The target was the plasmid stabilization system protein ParE from Coprobacillaceae.

Target sequence: MNLNYKVVYTDSAIDDLNSILSYLSGYGNPNILTYFKKEIDNKLEIIKNFPQSYRVIFRQHGYDYRKIIVRNYIFVYYIDEIKNELVIFRIFHELEDYQNKLSDSKSEV

Starting nanobody, numbered sequentially along its chain: QVQLQESGGGLVQAGGSLRLSCAASGSFRSIKGVGWYRQAPGKQRELVAHSVEGGPTNYADSVKGRFTISRDNAKNTVYLQMNSLKPEDTAVYYCNALLTTYDGNYKSYWGQGTQVTVSS

Here is the predicted structure of the unmutated complex.
């Protein structure tokens, strides 16, 4: 009945997320981490229910790559319809040159 | 406790119109997103239309130009205006809503469905 996408992070996206969480924990306010995680979960609920809500930023390897913004961070994702997965591909700070960094990540596949 | 209730389905002649309603009731802060899905006998459930607050409205290609999704926030009600109906539109239509709870979480809810039958 529901669109039942399982959320999966790539190894690179796990590294990205851990770096961000480590950085945010340095502020010493645990509410920062709690709010950040809640905003991620809410944006993921949007995508799981309405997977075409955000425009495609590029296409590669048969996937449409899209982005969402959570606070100052860009989450790049795609939907794998065969595996029924919402795949978080990379996470960047909004001021990074993420298009150049995405080219490097694609070569790591 | 949150409930979504569809209404406005029924039997209509080809070329006719129907307006489906989906009323959201219970304890929630606001409606973040809405969608209509349909399931014909022997087929998988398919997207008809959806809209997220602050985002685009999307329609299935088979209904573009004929169907319009809308909402009345004061009544917590979502609508699907269906014009120029075809026998191929015959299905059970389901409302889906993404609601903001009072603790600020988004949660998805589904209605029970309403039958639309389009006769040739």

All structures and binding changes described here were computational predictions, not experimental observations.

## Candidate 1

N96L/G104W/S108E was predicted to impair binding severely, and the starting design remained the current lead. In the lead, binder S108 hydrogen-bonded to target N49, the G104 backbone bonded to target N42, and N96 grazed target N49 and F50. The variant could not be placed reliably. All three side chains grew, so crowding was a possible cause.

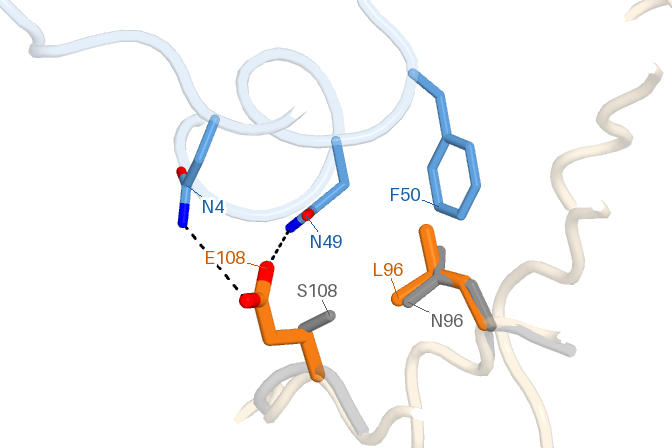
S108E and N96L near target N4, N49 and F50, with old side chains in gray, new ones in orange and target residues in blue. These views use one predicted model apiece and draw its polar contacts as dashes; the text counts only contacts that most of the models share.

## Candidate 2

The N58S/Y106H variant was predicted to bind less tightly than the current lead and was dropped. Like tyrosine, binder H106 lay against target N42, E45 and I46 and formed a backbone hydrogen bond to N42. Binder S58 still brushed target Q52 but no longer S53. The smaller, more polar histidine may have covered this helical surface less well, although its effect was not isolated.

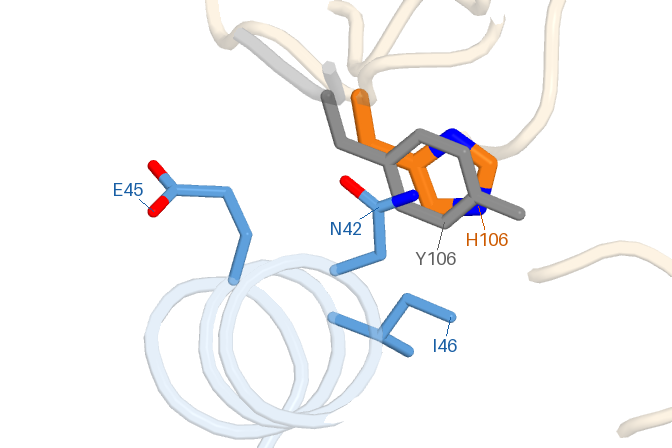
Y106H beside target N42, E45 and I46.

## Candidate 3

Predicted binding after V52W/Y106K was much weaker, and neither mutation was kept. Binder V52 had rested on target I46 and F50, with binder Y106 also covering I46. No dependable pose emerged. Tryptophan may have been too bulky for this hydrophobic patch, while lysine replaced an aromatic face with a flexible, charged chain.

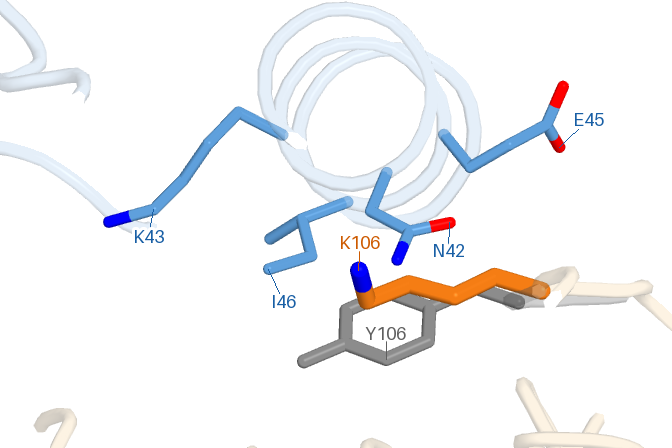
Y106K overlaid on the earlier pose, with target N42, K43, E45 and I46.

## Candidate 4

D103V/G104L was a probable impairment in the model, so the lead stood. Binder D103 and G104, in CDR3, had hydrogen-bonded through their backbones to target K38 and N42, respectively. New side chains need not break such bonds, and the variant's pose was too uncertain to explain the decline.

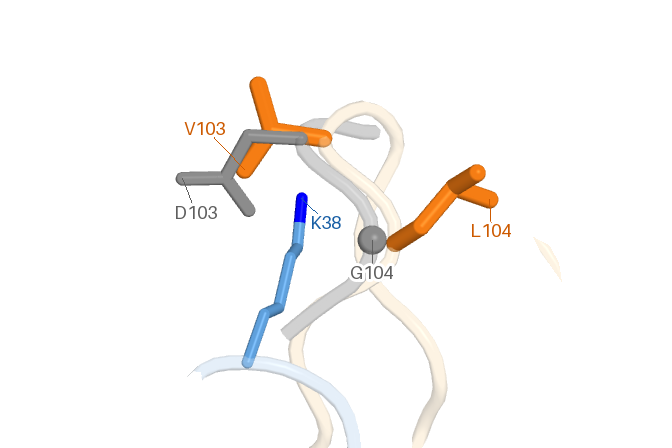
G104L and D103V near target K38.

## Candidate 5

The G35Y/V52N variant was expected to bind far less tightly and was discarded. Its position on the target was unresolved. In the lead, binder G35 lay at the edge of target F50, and V52 contacted target I46 and F50. Tyrosine may have lacked room, and polar asparagine would be a poor partner for those hydrophobic side chains.

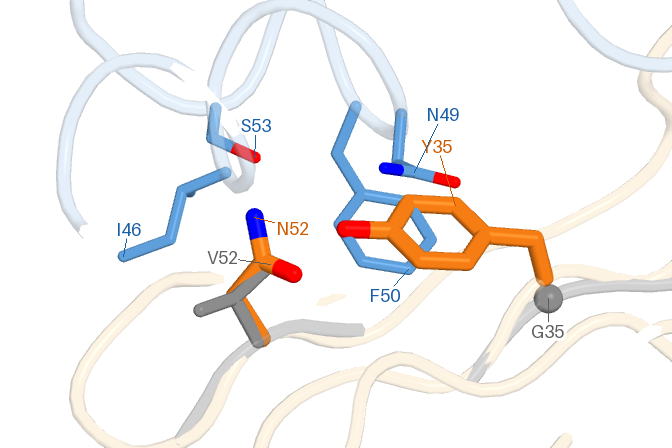
V52N and G35Y superimposed on the earlier pose, with target I46, N49, F50 and S53.

## Candidate 6

Computed binding after N58L/Y106T was much weaker, leaving the lead unchanged. No reliable complex was obtained. Threonine was probably too short to reproduce the contact of binder Y106 with target N42, E45 and I46, while N58L removed a polar group from beside target Q52 and S53.

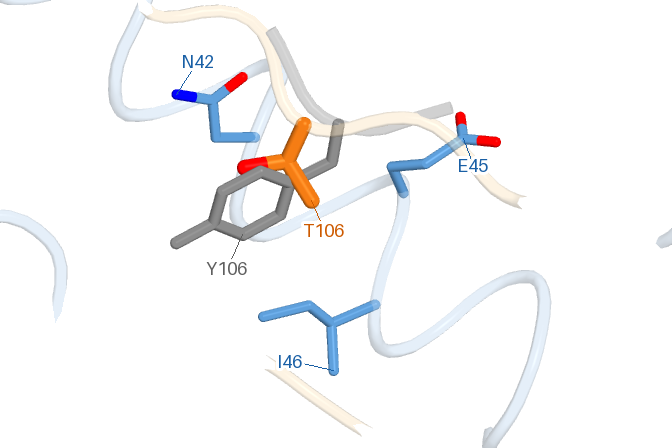
Y106T with target N42, E45 and I46.

## Candidate 7

G104N/Y106D produced a large predicted impairment and was rejected. Both original binder residues had made backbone hydrogen bonds to target N42, but the variant had no trustworthy pose. Aspartate may have been unfavorable because it replaced a ring with a negative charge near target E45 and the nonpolar I46.

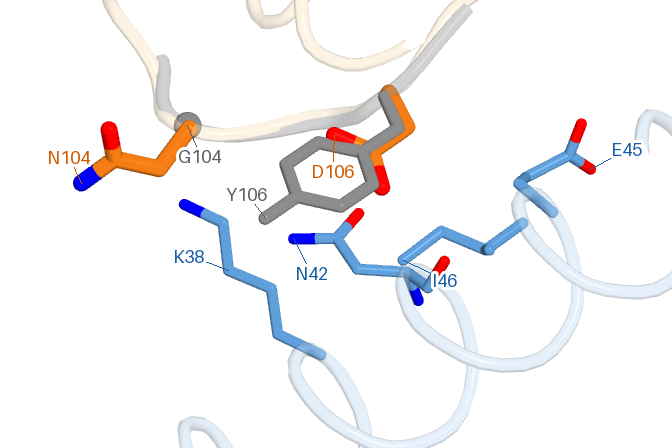
Y106D and G104N laid onto the earlier pose, with target K38, N42, E45 and I46.

## Candidate 8

The G33N/V34Q/S108T variant was modelled as binding far less tightly and was not retained. Binder G33 and V34, in CDR1, had only skimmed target F50, whereas S108 had hydrogen-bonded to target N49. Altered loop shape or crowding by threonine's methyl group was conceivable, but without a dependable pose the cause stayed open.

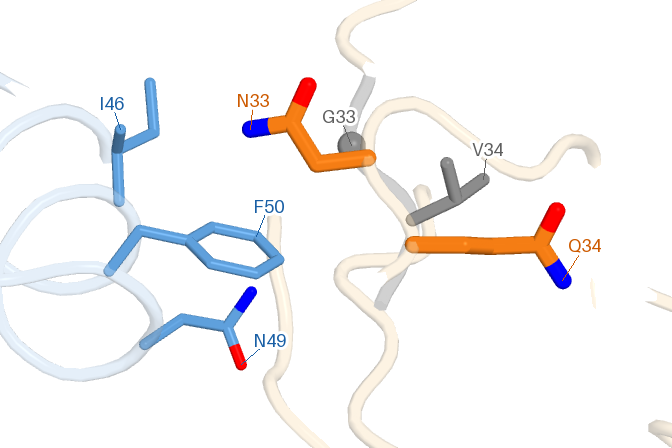
G33N and V34Q near target I46, N49 and F50.

## Candidate 9

Predicted binding after G33P/N105Q was much weaker, and the lead was kept. The variant could not be positioned with confidence. The original contacts were marginal, binder G33 with target F50 and binder N105 with target K38 and N42, and did not explain so large a loss. Proline may have restricted a backbone shape that glycine allowed.

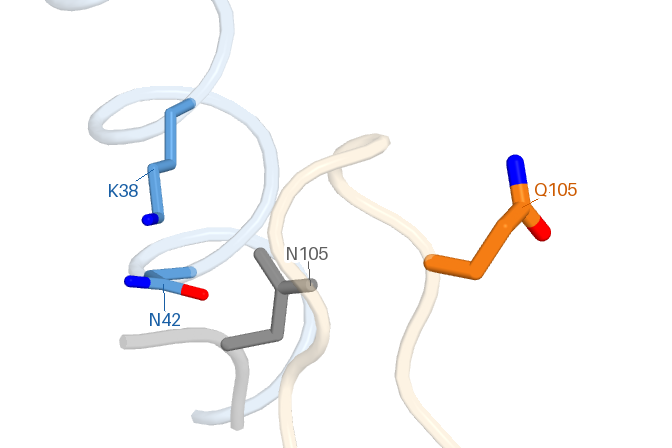
N105Q overlaid on the earlier pose, with target K38 and N42.

## Candidate 10

P56G/N58H/G104L was predicted to leave binding about the same and was not adopted. Binder G56 exchanged proline's contact with target S53 for a hydrogen bond between backbones. Binder H58 rested against target Q52 and hydrogen-bonded to it, where asparagine had made only light contact, and L104 preserved the backbone bond to target N42. Binder K32 also gained contact with target I46, as did binder H50 and V52 with target S53. These added contacts brought no net benefit, possibly because losing proline made CDR2 more flexible.

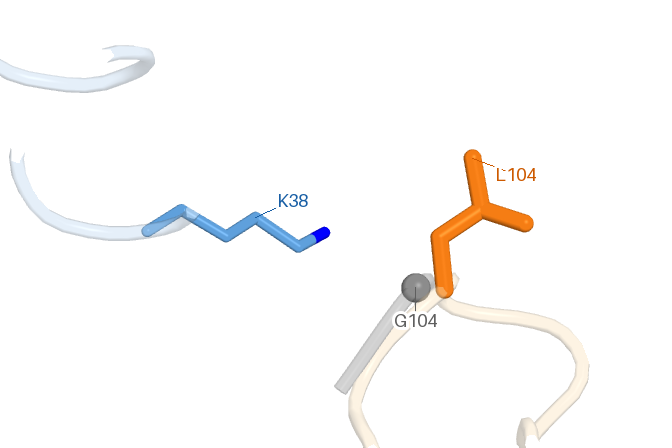
G104L near target K38.

## Candidate 11

The G35Y/S108G variant was computed to bind far less tightly and was set aside. It gave no credible pose. S108G removed the hydroxyl that had bonded to target N49, and G35Y again introduced a large ring near target F50. Lost hydrogen bonding, crowding or both could have been responsible.

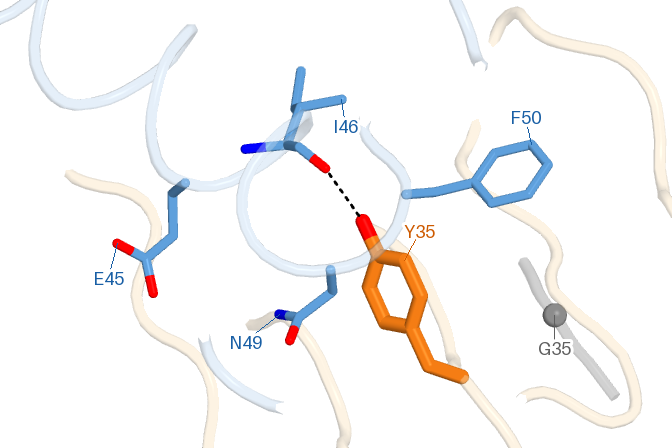
G35Y with target E45, I46, N49 and F50.

## Candidate 12

Modelled binding after V52M/G104W/S108E was much weaker, so the lead stayed. The bound arrangement was uncertain. Methionine may have disturbed the fit of binder V52 against target I46 and F50. The other mutations, at positions that had bonded to target N42 and N49, were shared with candidate 1, casting suspicion on that pair without separating its members.

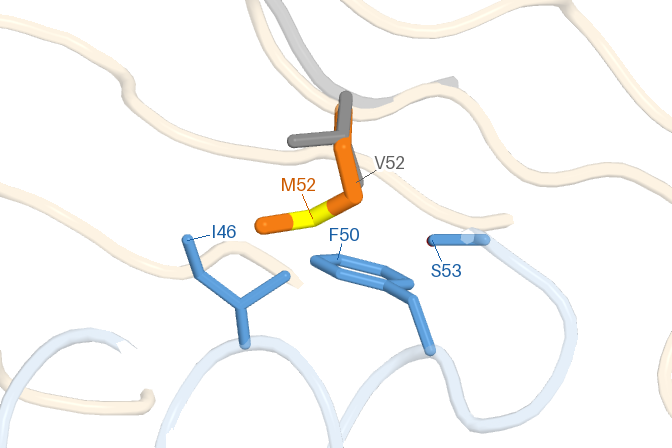
V52M superimposed on the earlier pose, with target I46, F50 and S53.

## Candidate 13

G55L/L98V/N105S was a predicted improvement and became the current lead. Binder G55 had made no consistent contact, whereas L55 lay against target S53 and Y54. Binder V98 kept leucine's contacts with target E45, I46 and F50 and added N49, while S105 remained peripheral to target K38 and N42.

Elsewhere, binder H50 gained contact and a hydrogen bond with target S53, and binder R45 bonded to the backbone of target L3, although binder S108 lost its bond to target N49. Extra nonpolar contact at position 55 and a closer fit at 98 were plausible contributors, but neither was tested alone.

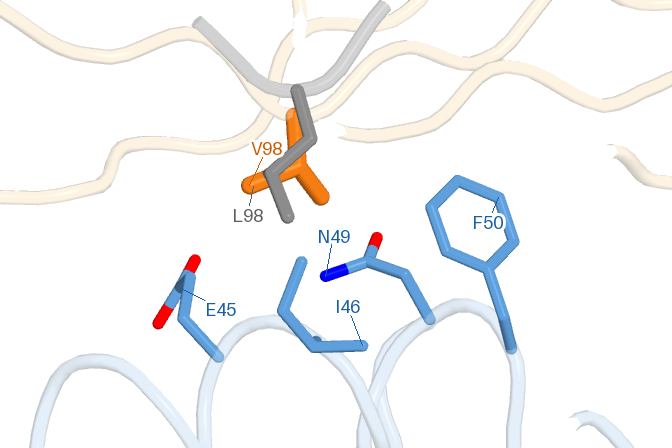
L98V with target E45, I46, N49 and F50.

## Candidate 14

The L55F/Y106D/S108R variant was predicted to bind far less tightly than the new lead and was dropped. In that lead, binder S108 hydrogen-bonded to target N4 and E45, Y106 covered target N42, E45 and I46, and L55 met target S53 and Y54. The variant lacked a reliable pose. Arginine could in principle pair with target E45, but its bulk and the loss of the tyrosine ring may have outweighed any attraction.

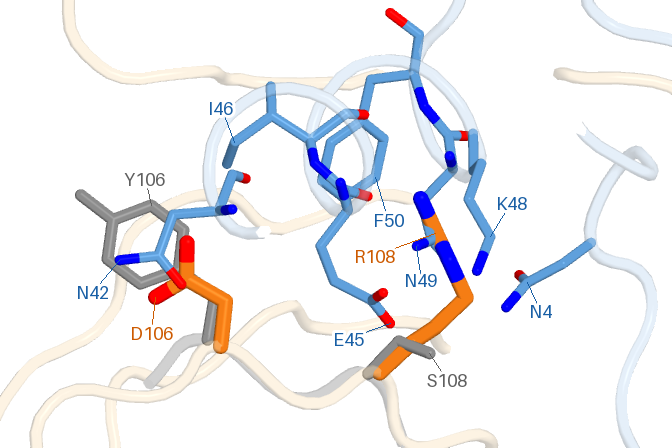
S108R and Y106D laid onto the earlier pose, with target residues including N4, N42, E45 and I46.

## Candidate 15

Expected binding after L55F/G104P was much weaker, and neither mutation was carried forward. Binder F55 still contacted target S53 and Y54, and P104 retained the backbone bond to target N42. However, binder H50 lost its hydrogen bond to target S53, and binder V52 lost contact with target I46. The larger ring or the stiffer loop may have shifted these other parts of the interface.

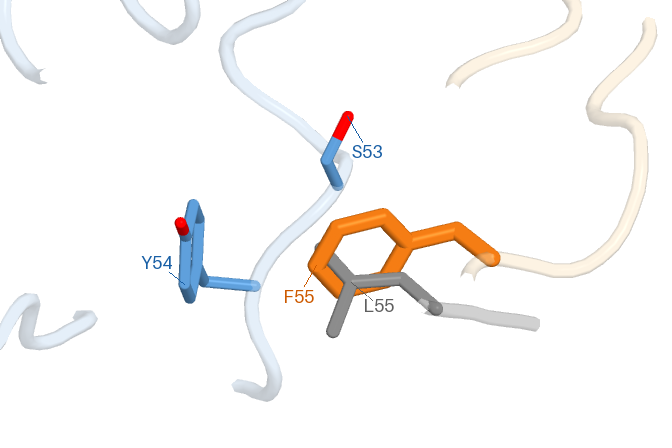
L55F beside target S53 and Y54.

## Candidate 16

V52M/Y106M caused a large computed impairment and was rejected. Binder M52 kept contact with target I46 but exchanged F50 and S53 for Y54. Binder M106 retained tyrosine's partners, target N42, E45 and I46. Target I46 also gained binder K32 and lost binder V98. Flexible methionines may have reached the same region without matching the fit of a compact valine and a flat ring.

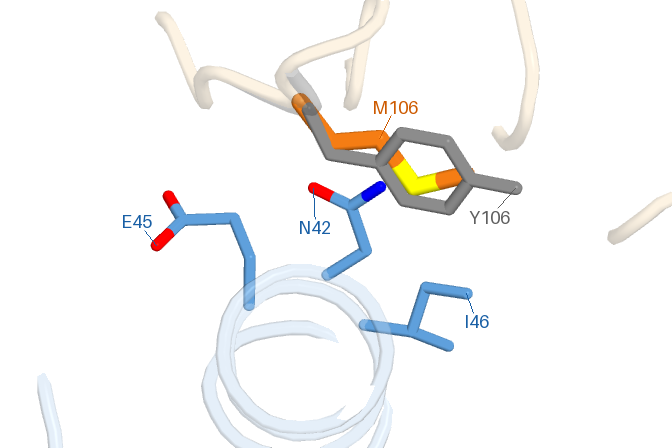
Y106M with target N42, E45 and I46.

## Candidate 17

The D103G/S105T variant was predicted to bind more tightly and became the current lead. Binder G103 kept the backbone hydrogen bond to target K38, and T105, like serine, only grazed target K38 and N42. The contacts therefore did not explain the gain. One possibility was that the new pair let CDR3 adopt its bound shape more easily.

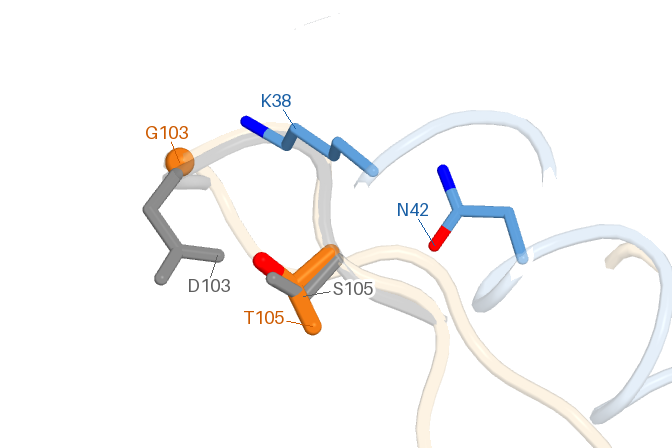
D103G and S105T near target K38 and N42.

## Candidate 18

Computed binding after V34I/L99V was stronger, and both mutations were carried forward. Binder position 34 still touched target F50 only lightly, and position 99 had no persistent target contact before or after. Binder framework residue L47 switched from target Q52 to P51. Any benefit was probably indirect, perhaps through the nanobody's internal packing.

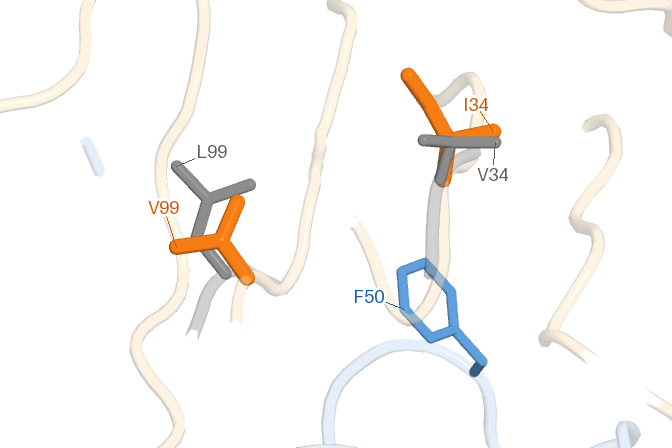
V34I and L99V with target F50.

## Candidate 19

L55I/P56I was predicted to impair binding severely, and the lead was unchanged. Binder I55 lost leucine's contacts with target S53 and Y54, while I56, like proline in the lead, merely brushed S53. Binder L47, H50 and V98 also lost contact with target P51, Q52 and E45, respectively. Isoleucine branches closer to the backbone than leucine, which, together with the removal of proline, may have reshaped CDR2.

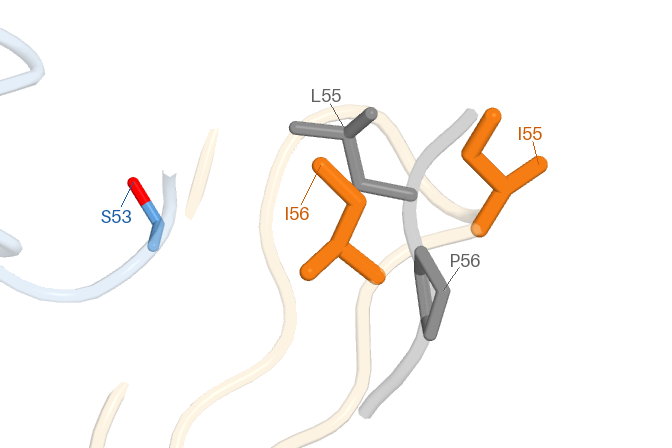
L55I and P56I near target S53, with the old binder laid onto the new pose.

## Final design

Candidate 18 was the best design overall. It carried V34I/G55L/L98V/L99V/D103G/N105T relative to the starting nanobody, its predicted binding was far better, and its interface was modelled with confidence.

Final sequence: QVQLQESGGGLVQAGGSLRLSCAASGSFRSIKGIGWYRQAPGKQRELVAHSVEGLPTNYADSVKGRFTISRDNAKNTVYLQMNSLKPEDTAVYYCNAVVTTYGGTYKSYWGQGTQVTVSS

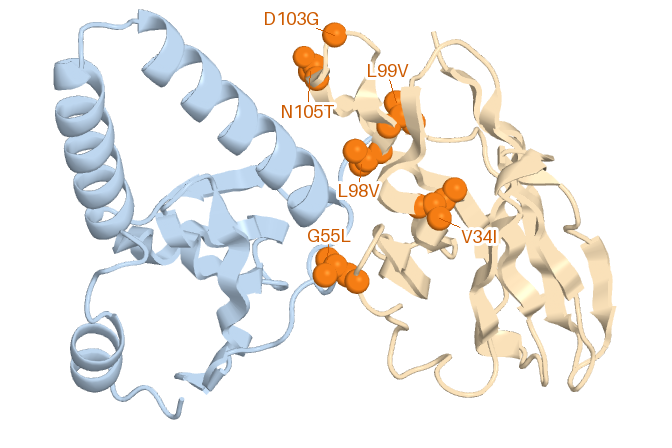
The whole final complex, with the target in pale blue, the binder in pale orange and side chains that differ from the start as orange spheres.

## What the predictions favored

The predictions favored compact hydrophobic side chains against target I46 and F50, supplied by binder V52 and V98, and tyrosine at binder position 106 across target N42, E45 and I46. Leucine at binder position 55 extended the interface to target S53 and Y54.

Polar side chains bordered this patch: binder H50, N58, N96 and S108 hydrogen-bonded to target S53, the Q52 backbone, N49 and E45, respectively. Binder positions 103 and 104 engaged target K38 and N42 through their backbones, for which glycine sufficed. In the binder framework, aromatic Y37, Y94 and W110 covered the target's N-terminal residues, L47 met target P51, and Q44 bonded to target N84.

The results argued against replacing binder V52, Y106 or S108, exchanging L55 for phenylalanine or isoleucine, or enlarging G33 or G35, since every candidate that did so had weaker predicted binding. Replacing binder G104 was at best part of a neutral combination. Because all mutations were made in groups, these preferences remained inferences about individual positions.